Mutating a minibinder against RecB

The target is exonuclease subunit V beta (RecB) from Actinomycetes, possibly a single domain of it.

Target sequence: MRDRLRELDFEMPLAGGDLRGRSPDVSLADVGELLASHLPGDDPLSPYADRLGSAGLGDQPLRGYLAGSIDVVLRLPGQRYLVVDYKTNHLGDTAADYGFERLTEAMLHSDYPLQALLYVVVLHRFLRWRQRDYAPARHLGGVLYLFVRGMCGAATPVTAGHPAGVFTWNPPTALVVALSDLLDRGRLQS

Starting binder: SKFLNEYPEIAKAAAKKSLKRLAKAPGIKSEEDVEKIVEEVVRKVVKDYEEEHGGVVIEEDFVKAVIDSHTAVFWNKFKDPFLSQ

This is the structural model for those sequences.
């Protein structure tokens, strides 16, 4: 129990810290509002807020998306923690099909940005409890989504600093904290 | 590009195992430190796969591409963990 920090490089459930029992009334639309208020307009995932507020999704409870687990957390120098996830999605037959714009579109049309945000929130809540001198801006390194079919060694195209197959997102710490706080309050009947 | 679609699960398994090794490694200080771990993991994953699937030989060009790509990505994060890109 007290030694969970030594095993941080292993799998971590999204329901860690009993999060599932504390979020029965949080909806995807609630998360969408937090995205809209915290993501700058030039964040590649800023359009995702509209998807979470859309008909058919917005009323869904967030708790239905807490069933997975973080596969890998990487501890970087300076005690900065990076969530890494691997995707075998087939977006096309060439590395060019995995350029940043194509990866961004794949992210926006999937559950992956919600998954990524939840990964960082779970990690935030774990570190808040277990990391000495925890500071979100220092210790949270965001997510790295690797679309492995686009990664072809020395031949991997790089466009404006973005290698094919590599999607990096560092959600603003204010967004992570706001969602974590929303989950802590849980909606009791108003 | 042909390599990208033949064995995606090998690349994924090698990356996951490499990251678990890197997370436990003391004193990663250079791209060569990352490459040594990644290469060892990738070659073991490939060898295990070939033994399980008799008659399959994974081409060296695929092995090198997996090593090079994962090494570059992981080293970029180790060398500057506070940059957003």
């Amino acid at each position: 129990m007290r030694d969970r920090l030594r095993e941080l490089d292993f799998e971590m459930p999204l329901a860690g810290g009993d999060l599932r029992g504390r979020s029965p009334d949080v909806s995807l639309a609630d998360v969408g509002e937090l995205l809209a208020s915290h993501l700058p307009g030039d964040d590649p995932l800023s359009p995702y807020a509209d998807r979470l507020g859309s008909a058919g999704l917005g009323d869904q409870p967030l708790r239905g998306y807490l069933a997975g687990s973080i596969d890998v957390v990487l501890r970087l120098p300076g005690q900065r923690y990076l969530v890494v996830d691997y995707k075998t999605n087939h977006l096309g037959d060439t590395a060019a099909d995995y350029g940043f714009e194509r990866l961004t579109e794949a992210m926006l049309h999937s559950d992956y940005p919600l998954q990524a945000l939840l990964y960082v929130v779970v990690l935030h809540r774990f570190l808040r409890w277990r990391q000495r001198d925890y500071a979100p801006a220092r210790h949270l390194g965001g997510v790295l989504y690797l679309f492995v079919r686009g990664m072809c060694g020395a031949a991997t195209p790089v466009t404006a600093g973005h290698p094919a197959g590599v999607f990096t997102w560092n959600p603003p710490t204010a967004l992570v904290v706001a969602l974590s706080d929303l989950l802590d309050r849980g909606r009791l009947q108003s | 590009s042909k390599f990208l679609n033949e064995y995606p699960e090998i690349a994924k398994a090698a990356a996951k195992k490499s990251l678990k090794r890197l997370a436990k490694a003391p004193g990663i200080k250079s791209e060569e430190d990352v490459e040594k771990i990644v290469e060892e993991v990738v070659r073991k994953v490939v060898k295990d796969y070939e033994e399980e699937h008799g008659g399959v030989v994974i081409e060296e060009d695929f092995v090198k591409a997996v090593i090079d790509s994962h090494t570059a990505v992981f080293w970029n994060k180790f060398k500057d963990p506070f940059l957003s890109q």

Every structure and binding outcome here is computed, and none is measured.

Q: Step 1 puts tyrosine in place of the binder's Leu4. What happens?

A: Predicted binding is reduced. Leu4 sits in a loop against the target's Arg149 and Met151. Tyrosine keeps Arg149 but trades Met151 for Cys152, and the ring may be too bulky here. The starting design remains the current lead, the base for each step until a variant beats it.

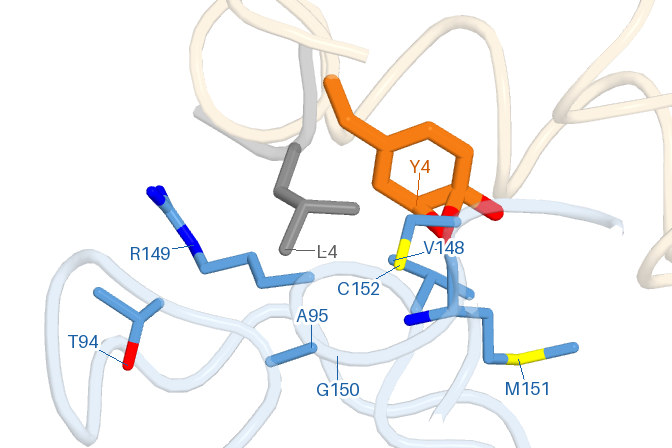
Tyrosine in place of Leu4 near the target's Arg149, Met151 and Cys152, with the old side chain gray, the new one orange and the target blue. Each close-up shows one of several predicted models, with close polar atoms joined by dashes; the text goes by what most predictions agree on, which may be fewer bonds.

Q: What about phenylalanine in place of Lys16, in the binder's first helix?

A: This variant is predicted to bind worse. Lys16 forms a salt bridge with the target's Glu11 and rests against its Tyr86. Phenylalanine keeps Tyr86 and reaches Asp71 and Val72, but brings an uncharged ring to an acidic spot. The extra packing apparently cannot repay the lost charge pair.

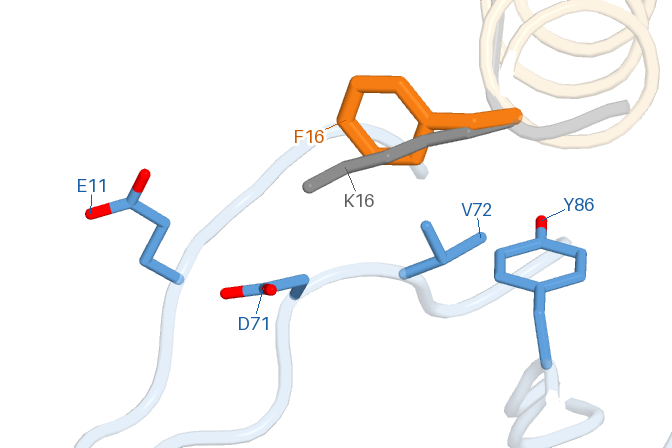
Phenylalanine in place of Lys16, with the target's Glu11, Asp71, Val72 and Tyr86.

Q: How does arginine in place of Glu9, in the same helix, fare?

A: A weaker binder is expected. Glu9 only grazes the target's Thr88, and arginine finds no stable partner. The binder's Lys12 and Phe74 lose the target's Thr88 and Leu146, respectively, so the cost may be indirect.

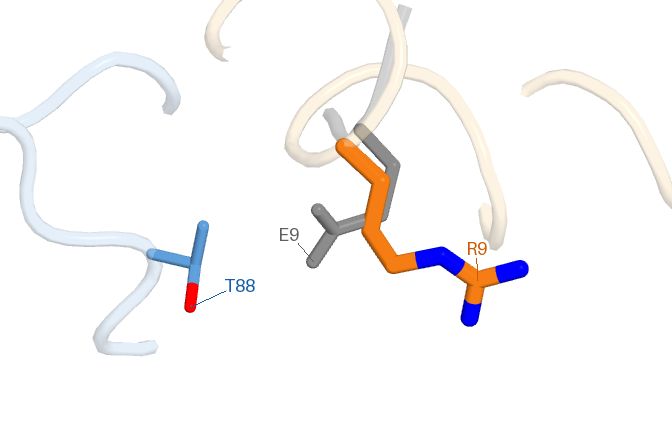
Arginine in place of Glu9, beside the target's Thr88.

Q: And methionine in place of the binder's Lys16?

A: Predicted binding is reduced. Methionine is long and flexible like lysine and still lies against the target's Tyr86, but it cannot pair with Glu11. Both replacements at this position give up the salt bridge, which suggests that the positive charge matters.

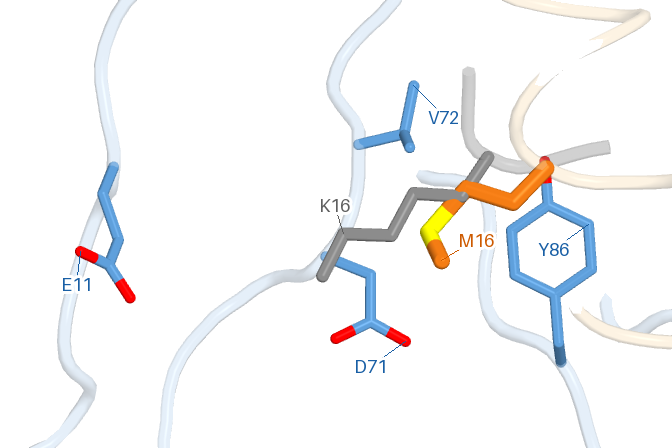
Methionine in place of Lys16, with the target's Glu11, Asp71, Val72 and Tyr86.

Q: Step 5 combines leucine in place of Glu9, aspartate in place of Phe78 and arginine in place of Pro81. What follows?

A: Predicted binding falls sharply, and no reliable complex emerges. In the current lead, Phe78 and Pro81 of the binder's third helix cover the target's Leu76 and Pro77, with Phe78 also reaching Leu74. Charged groups probably suit this greasy patch poorly, though no single mutation can be blamed.

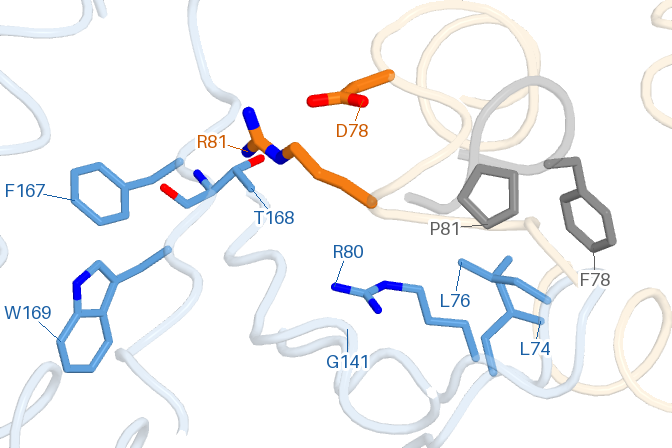
Arginine in place of Pro81 and aspartate in place of Phe78, laid onto the earlier pose near the target's Leu74, Leu76 and Arg80.

Q: What does proline in place of Asp68, in the binder's third helix, do?

A: The design is predicted to bind worse. Asp68 rests on the target's Gly153, whereas proline only skims Gly153 and Ala154. The binder shifts, gaining the target's Arg4 and Leu5 but losing contacts with Met151 and Leu146. Proline lacks the backbone NH that a helix uses for hydrogen bonding, which may explain the movement.

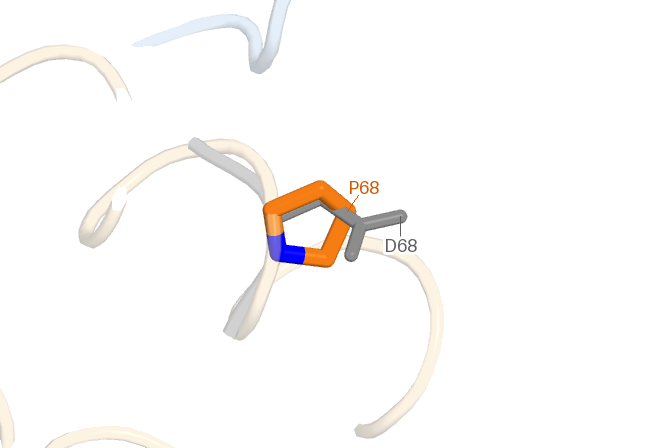
Proline in place of Asp68, with the old binder laid onto the new pose and no target residue close enough to draw.

Q: How does the binder respond to tyrosine in place of Lys12?

A: Predicted binding is reduced. From the first helix, both side chains lie against the target's Tyr86 and Thr88. Elsewhere, the binder's Ser84 gains the target's Pro77, while its Pro8 loses Thr88 and its Phe74 loses Leu146. The ring may unsettle the fit, but the local contacts offer no explanation.

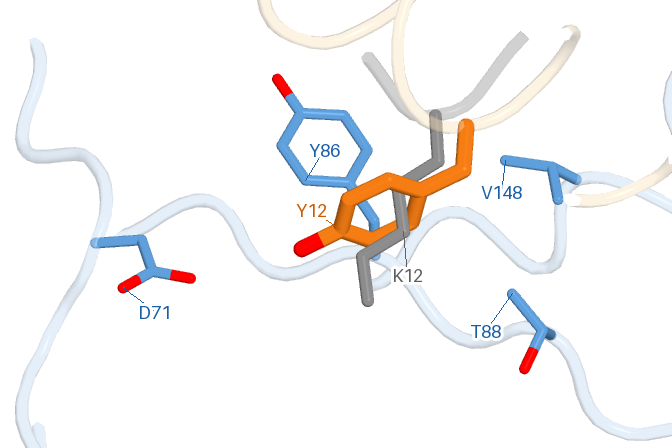
Tyrosine in place of Lys12, with the target's Asp71, Tyr86, Thr88 and Val148.

Q: What comes of alanine in place of the binder's Phe78?

A: It is expected to be a weaker binder. The phenyl ring covers the target's Leu74, Leu76 and Pro77, while alanine's methyl group only brushes Leu5 and Pro77. The binder's Leu83 picks up Leu76, but this hydrophobic patch still seems to need a large nonpolar partner at position 78.

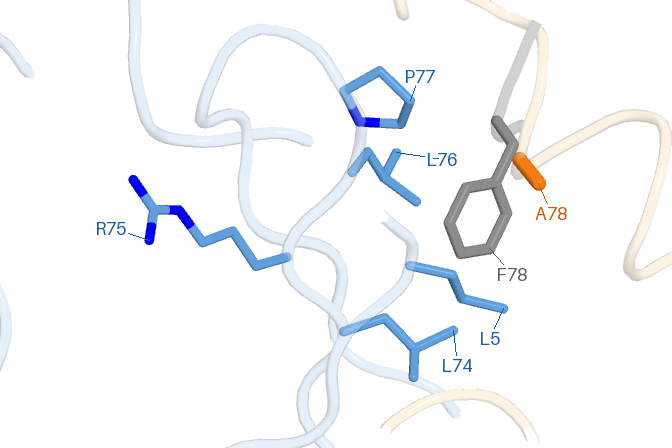
Alanine in place of Phe78, with the target's Leu5, Leu74, Leu76 and Pro77.

Q: Step 9 brings phenylalanine in place of Ala65, arginine in place of Ser69 and asparagine in place of Ser84, all in the third helix. The result?

A: The variant is predicted to bind much worse. Ser69 hydrogen-bonds to the backbone of the target's Cys152 and Gly153, and arginine touches that loop without making those bonds. Phe65 and Asn84 replace marginal contacts with nothing lasting. The missing hydrogen bonds are a plausible cause, but their effect is not isolated.

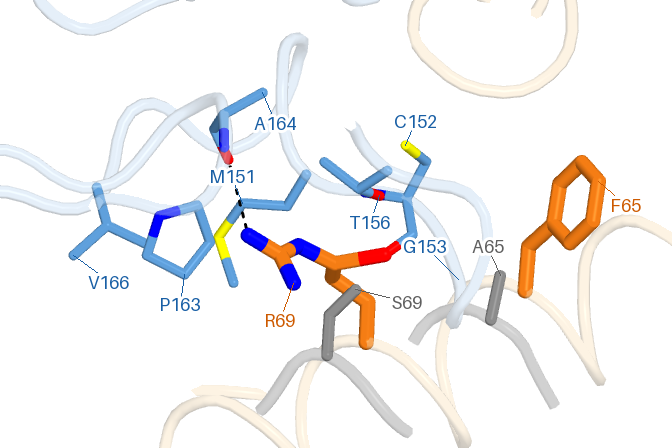
Arginine in place of Ser69 and phenylalanine in place of Ala65, near the target's Met151, Cys152 and Gly153.

Q: What about asparagine in place of Ala65, tryptophan in place of Phe78 and leucine in place of Pro81?

A: Predicted binding is greatly reduced. Asn65 hardly meets the target's Gly153. Trp78 keeps the target's Leu74 and adds Leu144, but leaves Leu76 and Pro77. Leu81 touches the target's Leu5 and Pro77, without the proline's packing on Leu76 or backbone hydrogen bond to Arg80. Shape may matter here as well as hydrophobicity, although the mutations cannot be judged separately.

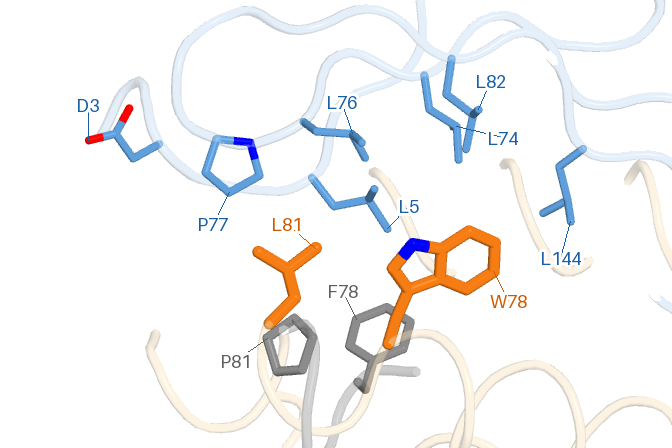
Tryptophan in place of Phe78 and leucine in place of Pro81 near the target's Leu74, Leu76, Pro77 and Leu144, with the old binder laid onto the new pose.

Q: What is the effect of serine in place of Ala11, in the binder's first helix?

A: Predicted binding is essentially unchanged. Both small side chains sit against the target's Val148, and the hydroxyl gains no hydrogen bond to the target. The current lead stays as it is.

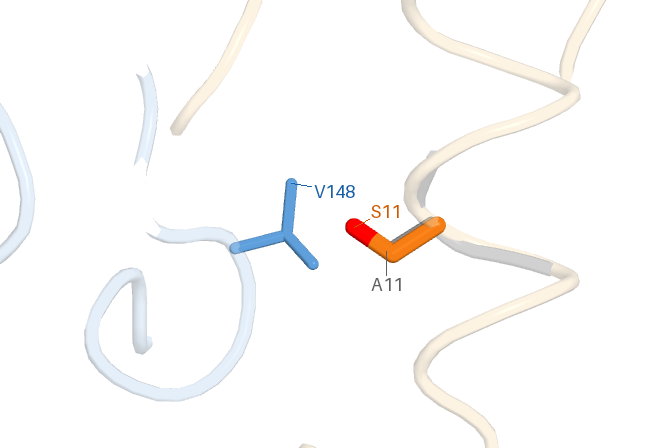
Serine in place of Ala11, beside the target's Val148.

Q: And valine in place of Pro8, in that same helix?

A: A far weaker binder is expected, with no dependable placement on the target. Pro8 nestles against the target's Thr88 and Arg149. Its rigid ring may both fit that surface and shape the start of the helix in a way that branched valine cannot.

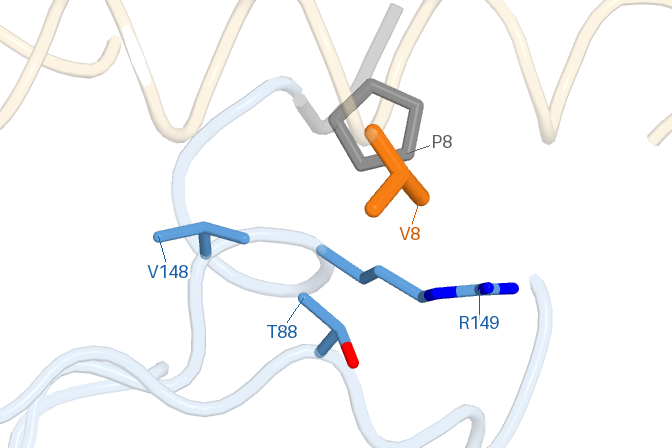
Valine in place of Pro8, with the target's Thr88, Val148 and Arg149.

Q: Step 13 has phenylalanine in place of Leu19, proline in place of Ser69 and methionine in place of Phe74. How does it do?

A: It is predicted to bind far worse, and its position is uncertain. In the current lead, Leu19 fits among the target's Val72, Leu74, Val84 and Tyr86, and Phe74 meets Leu146. Crowding that strand surface, reshaping the Leu146 contact or swapping Ser69's hydroxyl for a helix-breaking proline could each contribute.

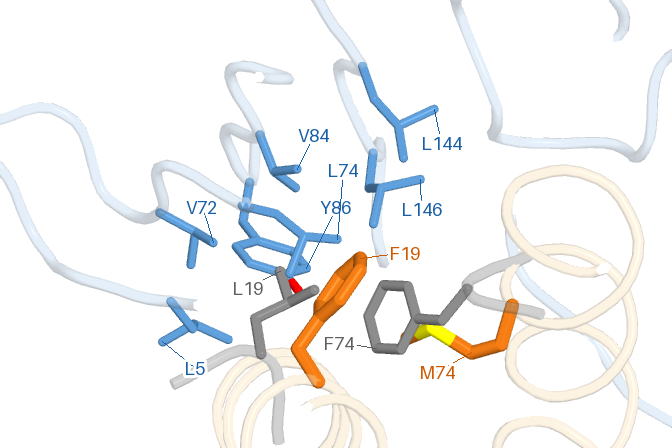
Phenylalanine in place of Leu19 and methionine in place of Phe74, near the target's Val72, Leu74, Val84, Tyr86 and Leu146.

Q: What happens with tryptophan in place of Leu22, arginine in place of Phe78 and isoleucine in place of Pro81?

A: Predicted binding drops steeply, again without a trustworthy complex. Leu22, in the first helix, only just reaches the target's Leu74. As in step 5, a charge replaces the ring that covers the target's Leu74 and Leu76. That is a likely problem, but the other mutations may share the responsibility.

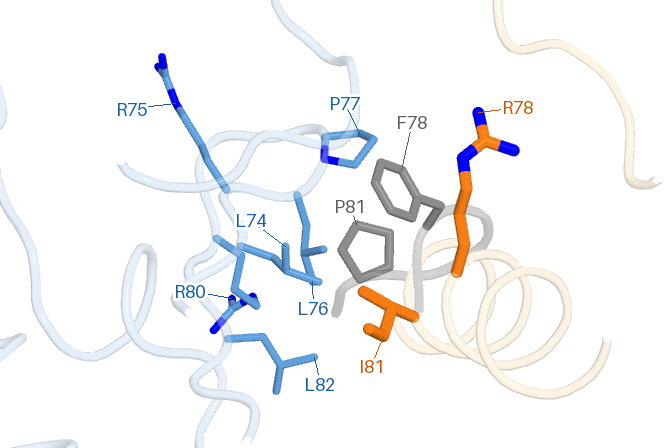
Isoleucine in place of Pro81 and arginine in place of Phe78, near the target's Leu74, Leu76, Pro77 and Arg80.

Q: How does serine in place of the binder's Leu4 fare?

A: Predicted binding is improved. Leucine's packing against the target's Arg149 and Met151 gives way to a hydrogen bond with the Arg149 backbone, and the binder's Val73 gains the target's Val166. Together with the tyrosine result, this suggests that a small polar residue suits this loop better than bulk. The variant becomes the current lead.

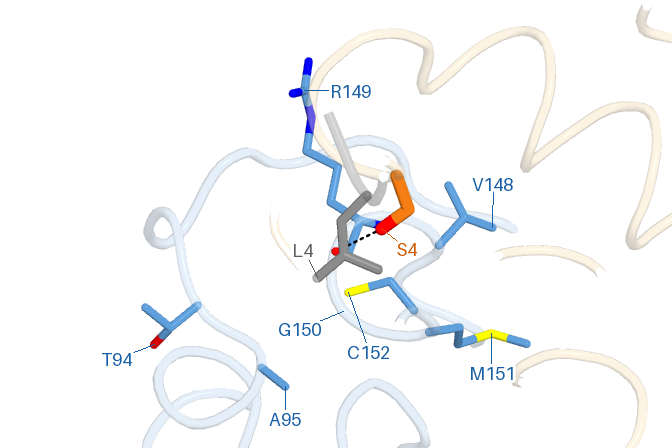
Serine in place of Leu4, near the target's Arg149, Gly150 and Met151.

Q: What about glutamate in place of Pro26, in a binder loop?

A: The variant is predicted to bind worse than the current lead. Pro26 lightly touches the target's Arg4, but glutamate forms no lasting contact despite its opposite charge. Hydrogen bonds appear to the target's Met151 and Tyr86, while the binder's Val73 loses Val166. These contacts leave the cause unclear, and the proline stays.

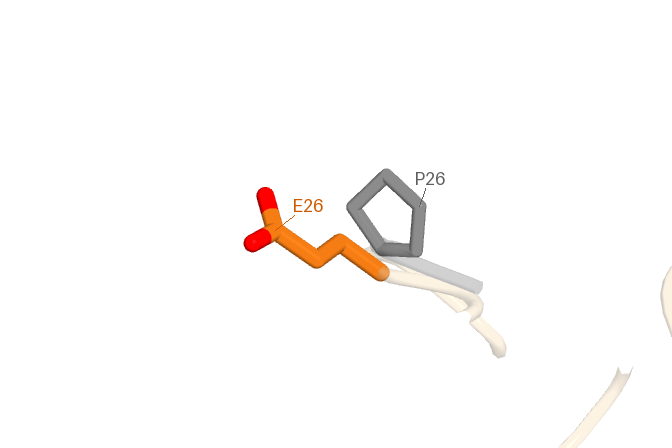
Glutamate in place of Pro26, with the old binder laid onto the new pose and no target residue near enough to show.

Q: What does leucine in place of the binder's Ala11 do?

A: A stronger binder is expected. Leucine keeps the target's Val148 and extends to Cys152. The binder also shifts, bringing its Phe3 against the target's Asp93, Thr94 and Ala95. A longer nonpolar side chain seems to fill space that alanine and serine leave open. Leu11 joins Ser4 in the current lead.

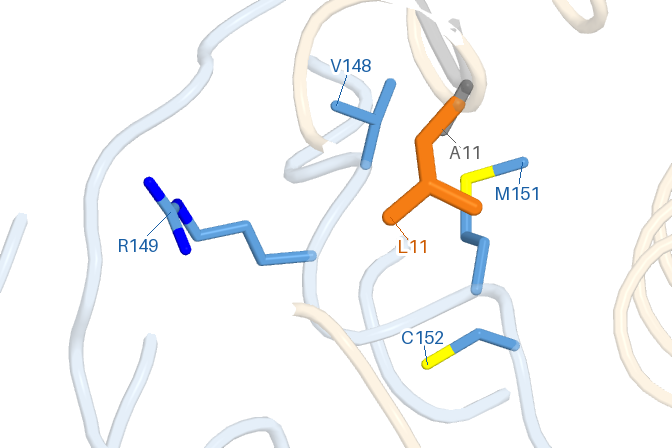
Leucine in place of Ala11, with the target's Val148, Arg149, Met151 and Cys152.

Q: Step 18 combines histidine in place of Asn76, leucine in place of Lys77 and isoleucine in place of Pro81, all in the third helix. What follows?

A: The design is predicted to bind better, and all three mutations are kept. Asn76 has no stable partner, whereas histidine lies against the target's Val158 and Pro163 and hydrogen-bonds to the Gly161 backbone. Lys77 by now only grazes the target's Leu144 and Thr168, while leucine settles on Leu144 and Val166, a natural hydrophobic match. Ile81 keeps the proline's contact with the target's Pro77. Elsewhere, the binder's Lys20 gains a salt bridge to the target's Glu7, and its Phe78 loses Leu76 and Leu82. The credit belongs to the set as a whole.

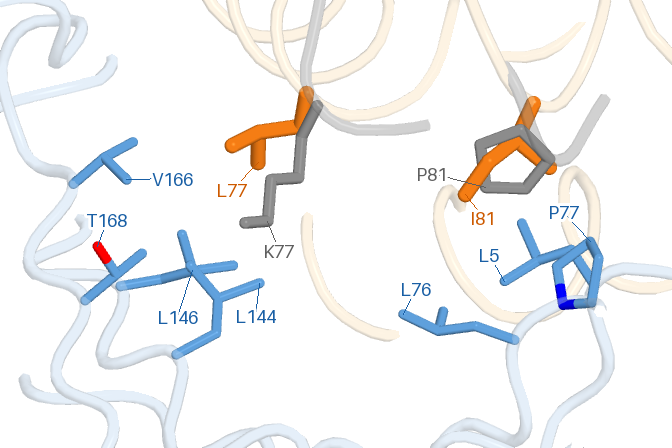
Leucine in place of Lys77 and isoleucine in place of Pro81, near the target's Pro77, Leu144 and Val166.

The best design overall carries Ser4, Leu11, His76, Leu77 and Ile81. It is predicted to bind far better than the starting binder, with a confidently modelled interface.

Final binder: SKFSNEYPEILKAAAKKSLKRLAKAPGIKSEEDVEKIVEEVVRKVVKDYEEEHGGVVIEEDFVKAVIDSHTAVFWHLFKDIFLSQ

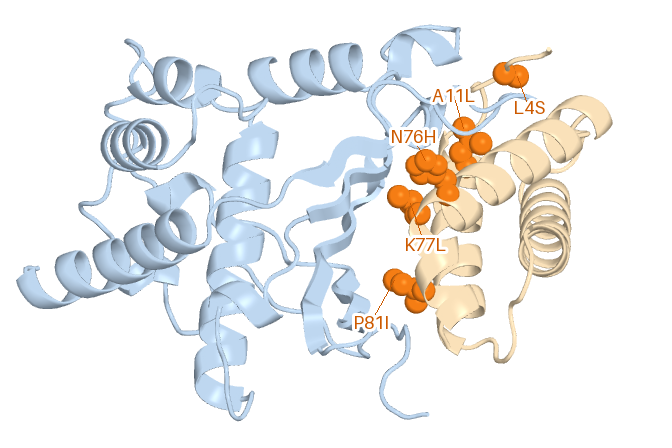
The whole final complex, with the target pale blue, the binder pale orange and the side chains that differ from the start as orange spheres.

What does this target want from a binder? Around its Val148 to Cys152 stretch, the predictions favor a small polar residue at binder position 4, proline at 8 and a nonpolar side chain such as leucine at 11. Ser4's hydrogen bond is absent from the final model, where the neighboring Phe3 and Asn5 engage the target, so its small size may be what lasts. They also favor lysines at 12 and 16 beside the target's Tyr86, with Lys16 finding an acidic partner, finally Asp71.

The target's hydrophobic strands are met by the binder's Leu19, Leu77 and Phe78, while Ser69 and His76 hydrogen-bond to its loop backbone. Of these, only Phe78 is tested alone. The predictions argue against a ring at binder position 4 or 12, an uncharged residue at 16, proline at 68, and a tiny or, less certainly, charged residue at 78. They also favor leaving Glu9 and Pro26 in place, little as those touch the target.